# Shaping a nanobody against a bacterial PilZ domain protein

The site on this bacterial PilZ domain-containing protein poses a mixed chemical problem. Its strands and loops put aromatic and aliphatic side chains beside charges of both signs and exposed backbone, so a binder has to cover greasy surface while satisfying polar groups that would otherwise face water.

Target sequence: MRKFIRHPSDVPIEILAGHTDRQETNKLNNVGFGGLSCKSDVFMESGILIRVRIPLVRPAFETEGQVVWCKKQNGNFDIGIEFTESKKAFAVRMVEQICHIEHYKKEIFKTEGRKLNGNEAASEWIGRYASEFPNP

Starting nanobody (VHH): QVQLVESGGGLVQAEGSLRLSCLVSGDTFSIYALGWYRQAPGKQREFVARIFGNGNTEYADSVRGRFTISKDNSKKTLYLQMGSLQPEDTAVYYCRLLSEEEYWGQGTQVTVSS

Backbone model:
Amino acid sequence: MRKFIRHPSDVPIEILAGHTDRQETNKLNNVGFGGLSCKSDVFMESGILIRVRIPLVRPAFETEGQVVWCKKQNGNFDIGIEFTESKKAFAVRMVEQICHIEHYKKEIFKTEGRKLNGNEAASEWIGRYASEFPNP
Amino acid sequence: QVQLVESGGGLVQAEGSLRLSCLVSGDTFSIYALGWYRQAPGKQREFVARIFGNGNTEYADSVRGRFTISKDNSKKTLYLQMGSLQPEDTAVYYCRLLSEEEYWGQGTQVTVSS
């Protein structure tokens, strides 16, 4: 895992069944080119391999990651995930879109007074702008 | 607050062995992944080995088969058993706790003479 810039976000992330029999949807905490952290409803032992999917970017970002830490927070868990697949171009594209979505939240609050969460912002952003974003 | 203290470095001849230790203070030893990294003169710090909370391990290709990472949860100590050492293994070796914050030790020098 590289400790480069991590970008705060609450855009939805899916934790897919892989080495466990669980599937859940929750929120990012932050994201970067080599990993991310997100919320989870269940404890995840560090070292397990999971698949994650961020459905509200184009193309949808899906990769295998390894849990490097899991920490109880406010009745839920925060987990840190390091990507194990070499999908750098897709990771860069995903992060760029997350940054645009977070910027869109701020612009909509400034101009329209609407306070969007990550799901709402990502859904709106895709509908308005996704056709203009080049495919990898 | 976490503190990491490395020990066990020194001078060794090629094909020799060393065992590095890292004492980890704080309550987080058993739940985070822990790792060893190294930095040779004039080079960037590079990954050597890590061990996860479930006991799974991972090694850089350059050390696979020669180095063994392990830990003792009761002693809160991370180990690196280094065998078949070569001059290219000469570096400062750092212990790291893999969390959202960067926790590194101060490093221990390993020098392998030809």
């Amino acid at each position: 895992m590289r400790k480069f810039i991590r970008h705060p976000s609450d855009v939805p992330i899916e934790i897919l069944a892989g080495h466990t029999d669980r599937q859940e949807t929750n929120k990012l905490n932050n994201v970067g080119f080599g990993g991310l952290s997100c919320k989870s409803d269940v404890f995840m032992e560090s070292g397990i391999l999971i698949r994650v999917r961020i459905p509200l970017v184009r193309p949808a970002f899906e990769t295998e990651g390894q849990v490097v830490w899991c920490k109880k927070q406010n009745g839920n868990f925060d987990i840190g995930i390091e990507f194990t697949e070499s999908k750098k171009a897709f990771a860069v594209r995903m992060v760029e879109q997350i940054c645009h979505i977070e910027h869109y939240k701020k612009e909509i609050f400034k101009t329209e007074g609407r306070k969007l969460n990550g799901n709402e912002a990502a859904s709106e952003w895709i509908g308005r702008y996704a056709s203009e974003f080049p495919n990898p | 607050q976490v503190q990491l203290v490395e020990s066990g470095g020194g001078l060794v001849q090629a094909e020799g062995s060393l065992r590095l230790s890292c004492l980890v203070s704080g309550d987080t030893f058993s739940i985070y992944a822990l790792g060893w990294y190294r930095q040779a003169p004039g080079k960037q710090r590079e990954f050597v080995a890590r061990i996860f909370g479930n006991g799974n391990t991972e090694y850089a290709d350059s050390v696979r088969g020669r180095f063994t990472i392990s830990k003792d949860n009761s002693k809160k100590t991370l180990y690196l058993q280094m065998g078949s050492l070569q001059p290219e293994d000469t570096a400062v070796y750092y212990c790291r706790l893999l969390s959202e914050e960067e926790y590194w030790g101060q490093g221990t020098q390993v020098t392998v003479s030809s």

Every structure here is computed, and each verdict on binding is a prediction from the modelled interface, not a measurement. Residues are numbered sequentially along each chain, not by an antibody scheme.

At the start, the binder's CDR1 lays Tyr32 on target Trp69 and pairs the backbone of Ala33 with that of target Val68. In CDR2, Phe52, Gly53 and Asn54 gather around target Ser46 and Gly47, while Arg50 forms a salt bridge with target Glu82. From CDR3, Glu100 meets target Trp69 and Lys71, and Glu102 rests against target Lys3.

Step 1. With Gly53Asp in CDR2 and Glu100Arg in CDR3, predicted affinity falls sharply. The backbone of Gly53 was hydrogen-bonded to target Ser46, and Glu100 paired with target Lys71. The variant has no reliable pose, and this step alone cannot divide the blame.

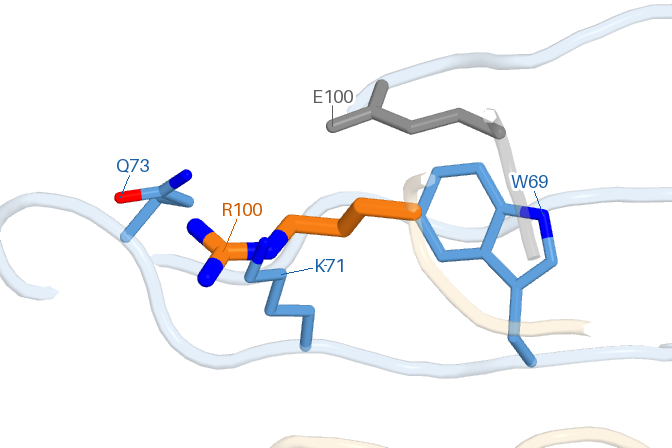
Glu100Arg laid onto the earlier pose, with the old side chain gray, the new one orange, and target Trp69, Lys71 and Gln73 blue. Throughout, dashed lines are the polar contacts of just the one model drawn; a bond that most other predictions lack is treated as absent in the text.

Step 2. Glu100Arg is made alone, and predicted affinity again falls far below the start. No dependable pose emerges, but replacing a carboxylate with a long cation beside target Lys71 plausibly turns attraction into repulsion.

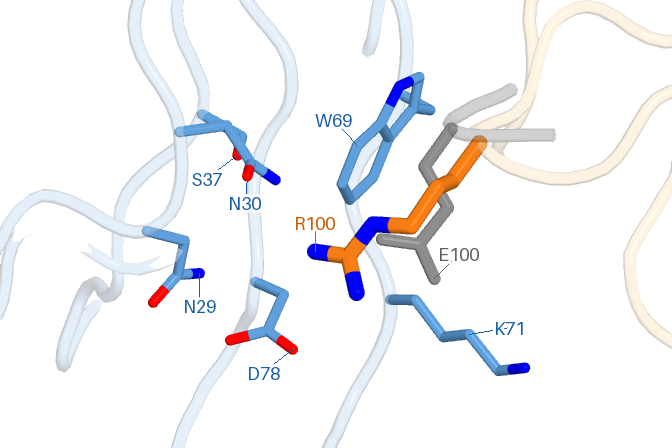
Glu100Arg among target residues including Asn30, Trp69, Lys71 and Asp78.

Step 3. Ser99Ile, in CDR3, brings a steep fall in predicted affinity. The serine only grazes target Trp69, and the variant cannot be placed with confidence. A bulky, branched side chain may disturb the loop, though the contacts do not show this.

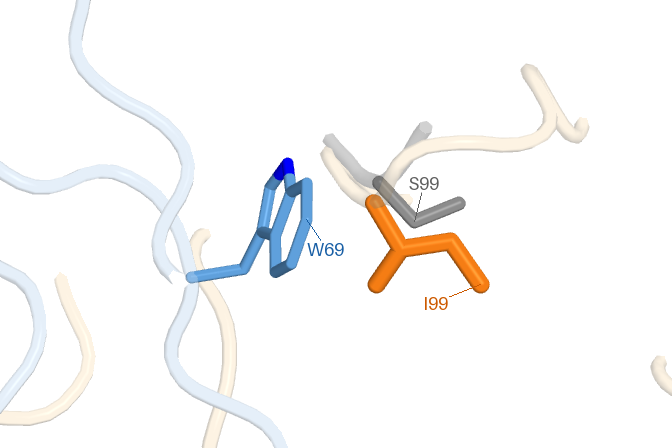
Ser99Ile overlaid on the earlier pose beside target Trp69.

Step 4. CDR1 takes Ile31Thr and Tyr32Ile together, and predicted affinity rises. Ile31 merely brushed target Ser46, Trp69 and Cys70, whereas Thr31 settles against target Phe43. Ile32 keeps the packing on target Trp69, although binder Glu100 loses its salt bridge to target Lys71. The Phe43 contact may help, but neither change is isolated. Both carry forward in the best design so far.

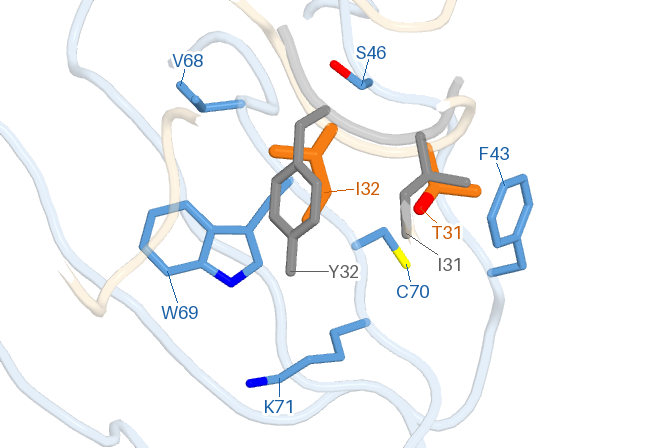
Ile31Thr and Tyr32Ile with target Phe43, Ser46, Trp69 and Cys70.

Step 5. Ser99Asn makes predicted affinity fall relative to that new design. Asparagine lies against target Trp69 more fully than serine does, so the added contact does not explain the loss. As with isoleucine, the larger side chain may suit this loop poorly.

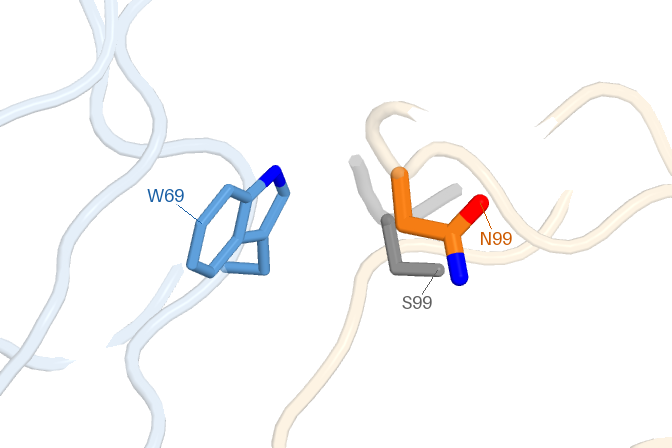
Ser99Asn next to target Trp69.

Step 6. When CDR3 receives Glu100Trp and Glu102Trp, predicted affinity falls a long way. In the best design so far, Glu100 leans on target Trp69 and hydrogen-bonds to target Asn30, while Glu102 touches target Lys3. The variant yields no trustworthy pose. Lost negative charge or added bulk, at either position, could be responsible.

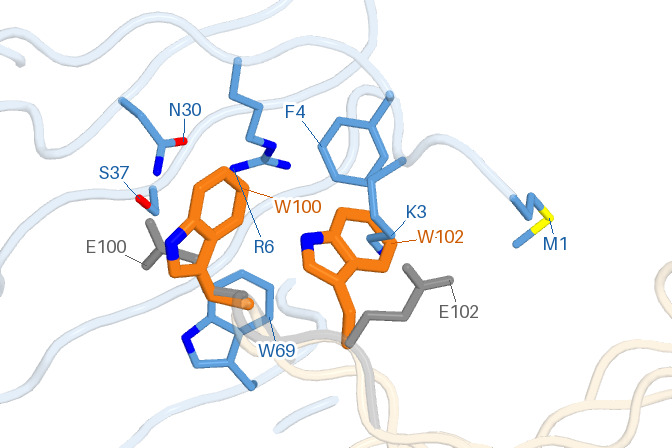
Glu100Trp and Glu102Trp laid onto the earlier pose near target Lys3, Asn30 and Trp69.

Step 7. Arg50Tyr, in CDR2, produces a large fall in predicted affinity. A neutral phenol cannot replace arginine's salt bridge to target Glu82. That is a likely cause, although the new pose is too uncertain to interpret.

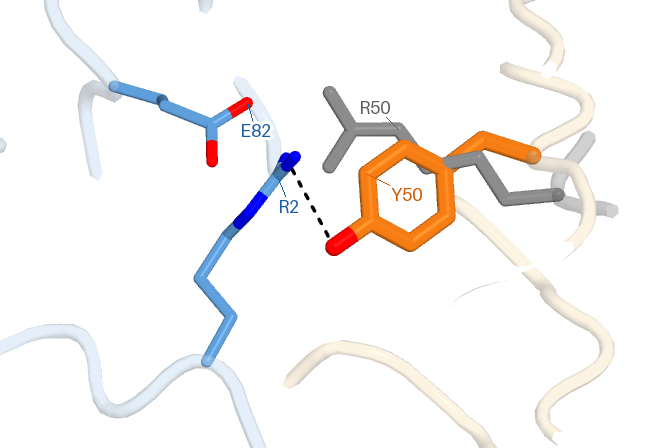
Arg50Tyr with target Arg2 and Glu82.

Step 8. With Leu98Tyr in CDR3, predicted affinity rises. Leucine packed against target Val68, while tyrosine only skims target Val68, Trp69 and Glu82. A ring with a polar tip may suit this border between greasy and charged surface, but such light contacts do not really explain the gain. Tyr98 joins the best design so far.

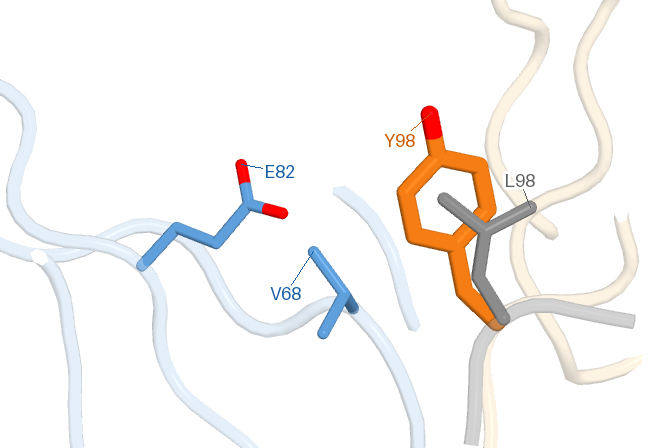
Leu98Tyr beside target Val68 and Glu82.

Step 9. Phe52Asp is introduced in CDR2, and predicted affinity falls steeply. The phenyl ring covered target Ser46, Gly47 and Gln66, and without it the model finds no convincing arrangement. Aspartate probably offers too little surface and is costly to strip of water.

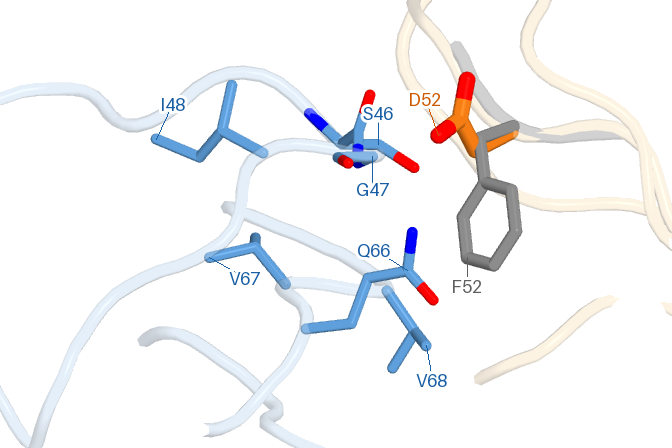
Phe52Asp overlaid on the earlier pose at target Ser46, Gly47, Gln66 and Val68.

Step 10. Pairing Phe52Tyr with Glu58Gln in CDR2 leads to a fall in predicted affinity. Tyr52 keeps the ring's contacts, reaches target Val68 and hydrogen-bonds to target Gln66. Gln58 also bonds to Gln66, which Glu58 scarcely reached, and binder Arg96 gains a salt bridge to target Glu82. These richer contacts leave the loss unexplained; perhaps the new hydrogen bonds fail to repay those given up with water.

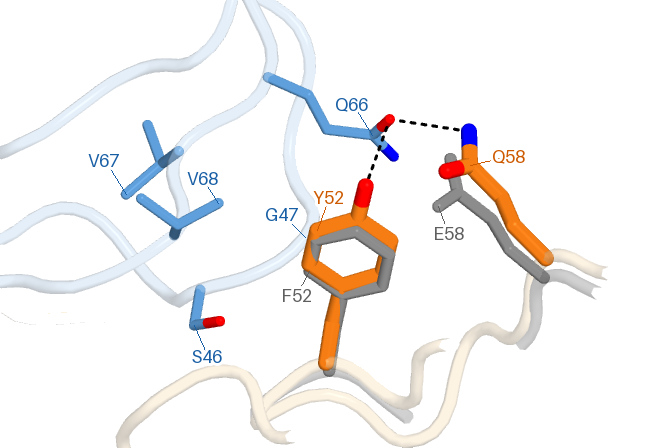
Phe52Tyr and Glu58Gln with target Ser46, Gly47, Gln66 and Val68.

Step 11. Arg50Lys and Asn54His go into CDR2 together, and predicted affinity falls heavily. Lys50 still pairs with target Glu82. His54 stays against target Glu45 and bonds to the backbone of target Ser46, but lacks asparagine's backbone-to-backbone bond there and its packing on target Gly47. Binder Ala33 also loses a bond to Ser46. A poorer fit around this target loop seems plausible, though either change could cause it.

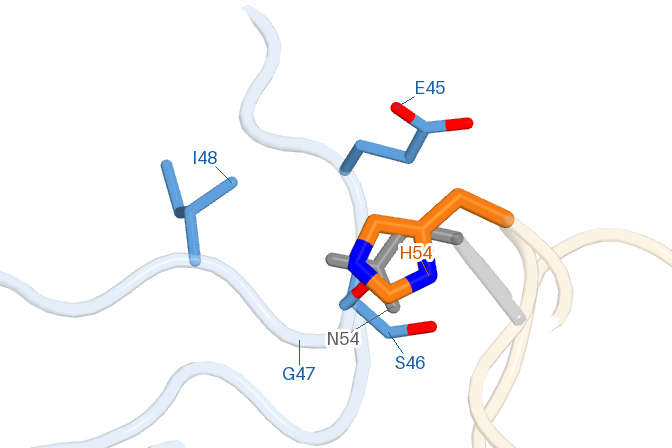
Asn54His against target Glu45, Ser46, Gly47 and Ile48.

Step 12. Ile32Tyr restores the starting residue in CDR1, and predicted affinity rises. By now Ile32 makes only glancing contact with target Ser46, Val68 and Trp69. Tyrosine packs against target Trp69 and Cys70 and hydrogen-bonds to the Cys70 backbone, apparently profiting from both ring and hydroxyl. This hints that Thr31 drove the gain in step 4, though position 98 has changed since. The best design so far now carries Thr31, Tyr32 and Tyr98.

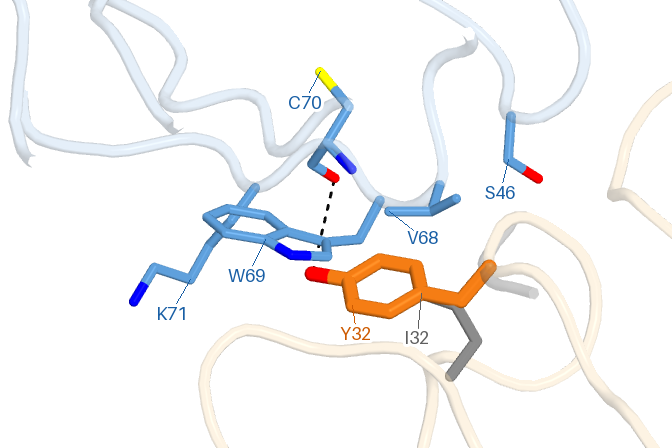
Ile32Tyr alongside target Val68, Trp69, Cys70 and Lys71.

Step 13. After Arg50Asn, predicted affinity falls. The short, neutral amide makes no lasting contact where arginine paired with target Glu82. Binder Arg96 takes up a salt bridge to Glu82 instead, but binder Tyr32 lets go of target Cys70, and Thr31 loses its bond to target Ser46. Arg50 may therefore help seat the whole nanobody.

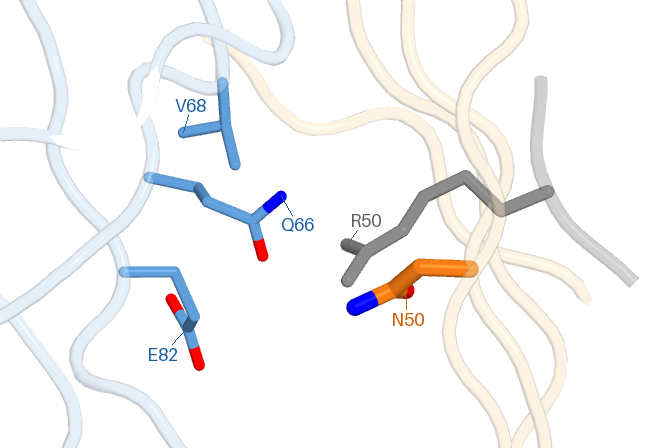
Arg50Asn with target Gln66, Val68 and Glu82.

Step 14. Phe52Gln causes predicted affinity to fall sharply. Glutamine still lies on target Ser46 and Gly47, and it hydrogen-bonds to the Gly47 backbone and to target Gln66, where the ring used to pack. Binder Glu100 also ends up near the like-charged target Asp78. Taken with aspartate and tyrosine, this suggests that position 52 rewards a nonpolar ring more than hydrogen bonds.

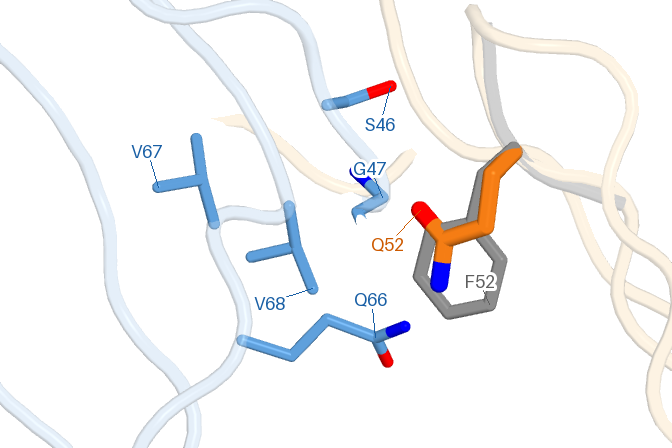
Phe52Gln facing target Ser46, Gly47 and Gln66.

Step 15. CDR1 receives Ala33Leu, and predicted affinity falls. Leucine retains alanine's packing on target Val68 and its backbone bond to target Ser46, but the backbone pairing with Val68 disappears. The larger side chain probably holds the two main chains apart.

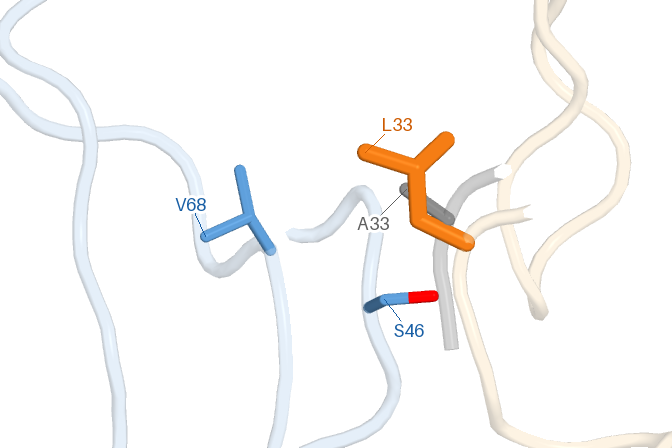
Ala33Leu near target Ser46 and Val68.

Step 16. Thr31Gly leaves predicted affinity essentially level. Glycine gives up threonine's contacts with target Phe43 and Ser46 and pairs its backbone with that of target Cys70. Meanwhile binder Tyr32 loses its hold on Cys70, and binder Ala33 its bond to Ser46. The new backbone bond may offset these losses. Thr31 stays.

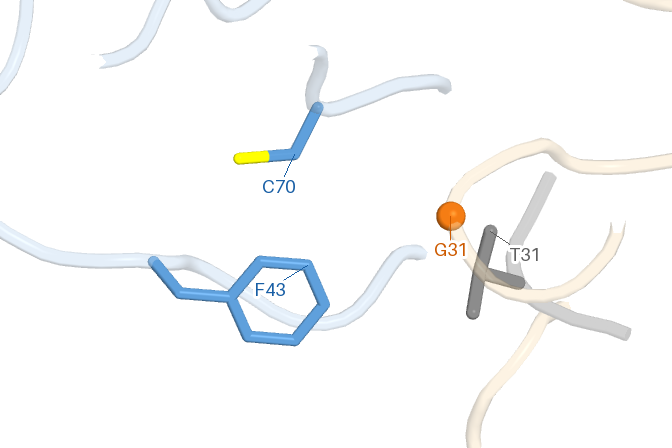
Thr31Gly with target Phe43 and Cys70.

Step 17. With Ser99Tyr, predicted affinity falls. Where serine hardly met target Trp69, tyrosine packs against it and target Lys71, and hydrogen-bonds to the lysine. However, binder Tyr32 comes away from target Cys70, and binder Ala33 loses its bond to target Ser46. Bulk here seems to gain CDR3 contacts at CDR1's expense.

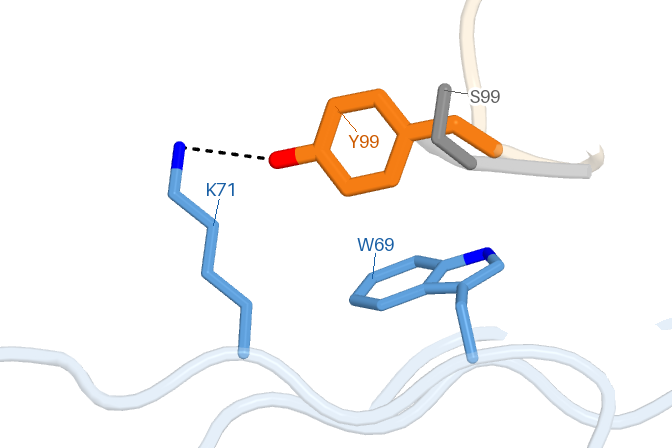
Ser99Tyr beside target Trp69 and Lys71.

Step 18. Gly53Asp is made on its own, and predicted affinity falls steeply. Asp53 hydrogen-bonds to target Ser46, but glycine's backbone bonds to that residue are gone. The pose shifts, bringing binder Thr31 and Tyr32 onto target Lys71 and breaking their respective bonds to target Ser46 and Cys70. The close backbone approach probably leaves no room for aspartate.

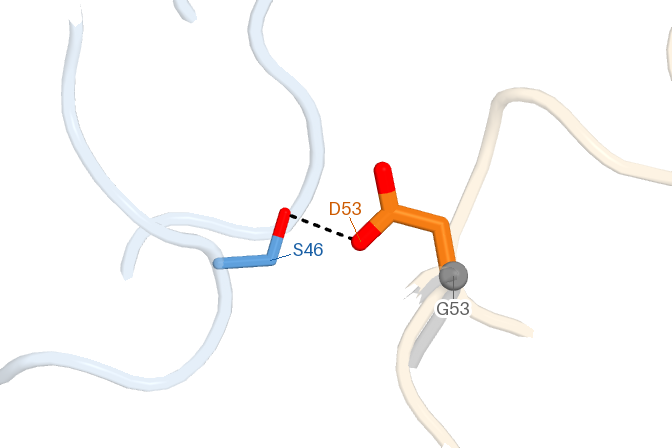
Gly53Asp at target Ser46, with the old binder laid onto the new pose.

The best design overall comes from step 12 and differs from the start only by Ile31Thr and Leu98Tyr. Its predicted affinity is far higher than the starting nanobody's, and its interface is modelled with moderate confidence.

Final sequence: QVQLVESGGGLVQAEGSLRLSCLVSGDTFSTYALGWYRQAPGKQREFVARIFGNGNTEYADSVRGRFTISKDNSKKTLYLQMGSLQPEDTAVYYCRLYSEEEYWGQGTQVTVSS

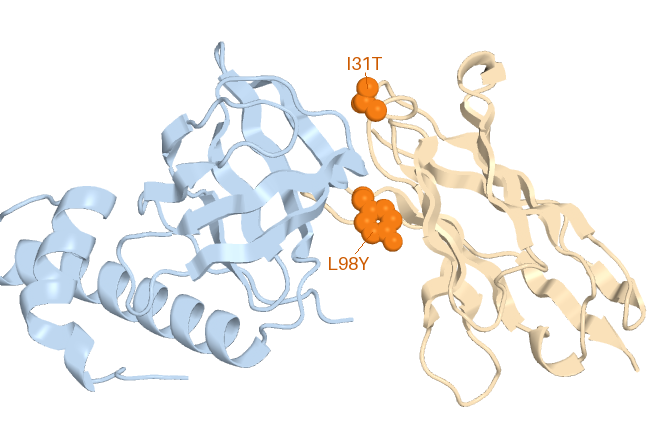
The whole final complex, with the target pale blue, the binder pale orange and the side chains that differ from the start as orange spheres.

The predictions favor a binder that brings its backbone close to the target's Ser46 loop and Val68 strand. That means small residues at binder positions 33 and 53, alanine and glycine, flanked by aromatic rings: Phe52 over target Ser46, Gly47 and Gln66, and Tyr32 against target Trp69 and Cys70. Binder Asn54 adds backbone pairing with Ser46, though it is never changed alone. Charges are best kept complementary, with binder Arg50 facing target Glu82 and binder Glu100 near target Lys71. Tyrosine is preferred to leucine at binder position 98, while threonine and glycine serve about equally at 31.

On the binder, the predictions disfavor added bulk at 33, 53 and 99, polar replacements for Phe52, loss of arginine at 50 and a positive charge at 100. Extra contacts are a poor guide by themselves, since several variants gain hydrogen bonds and still lose predicted affinity.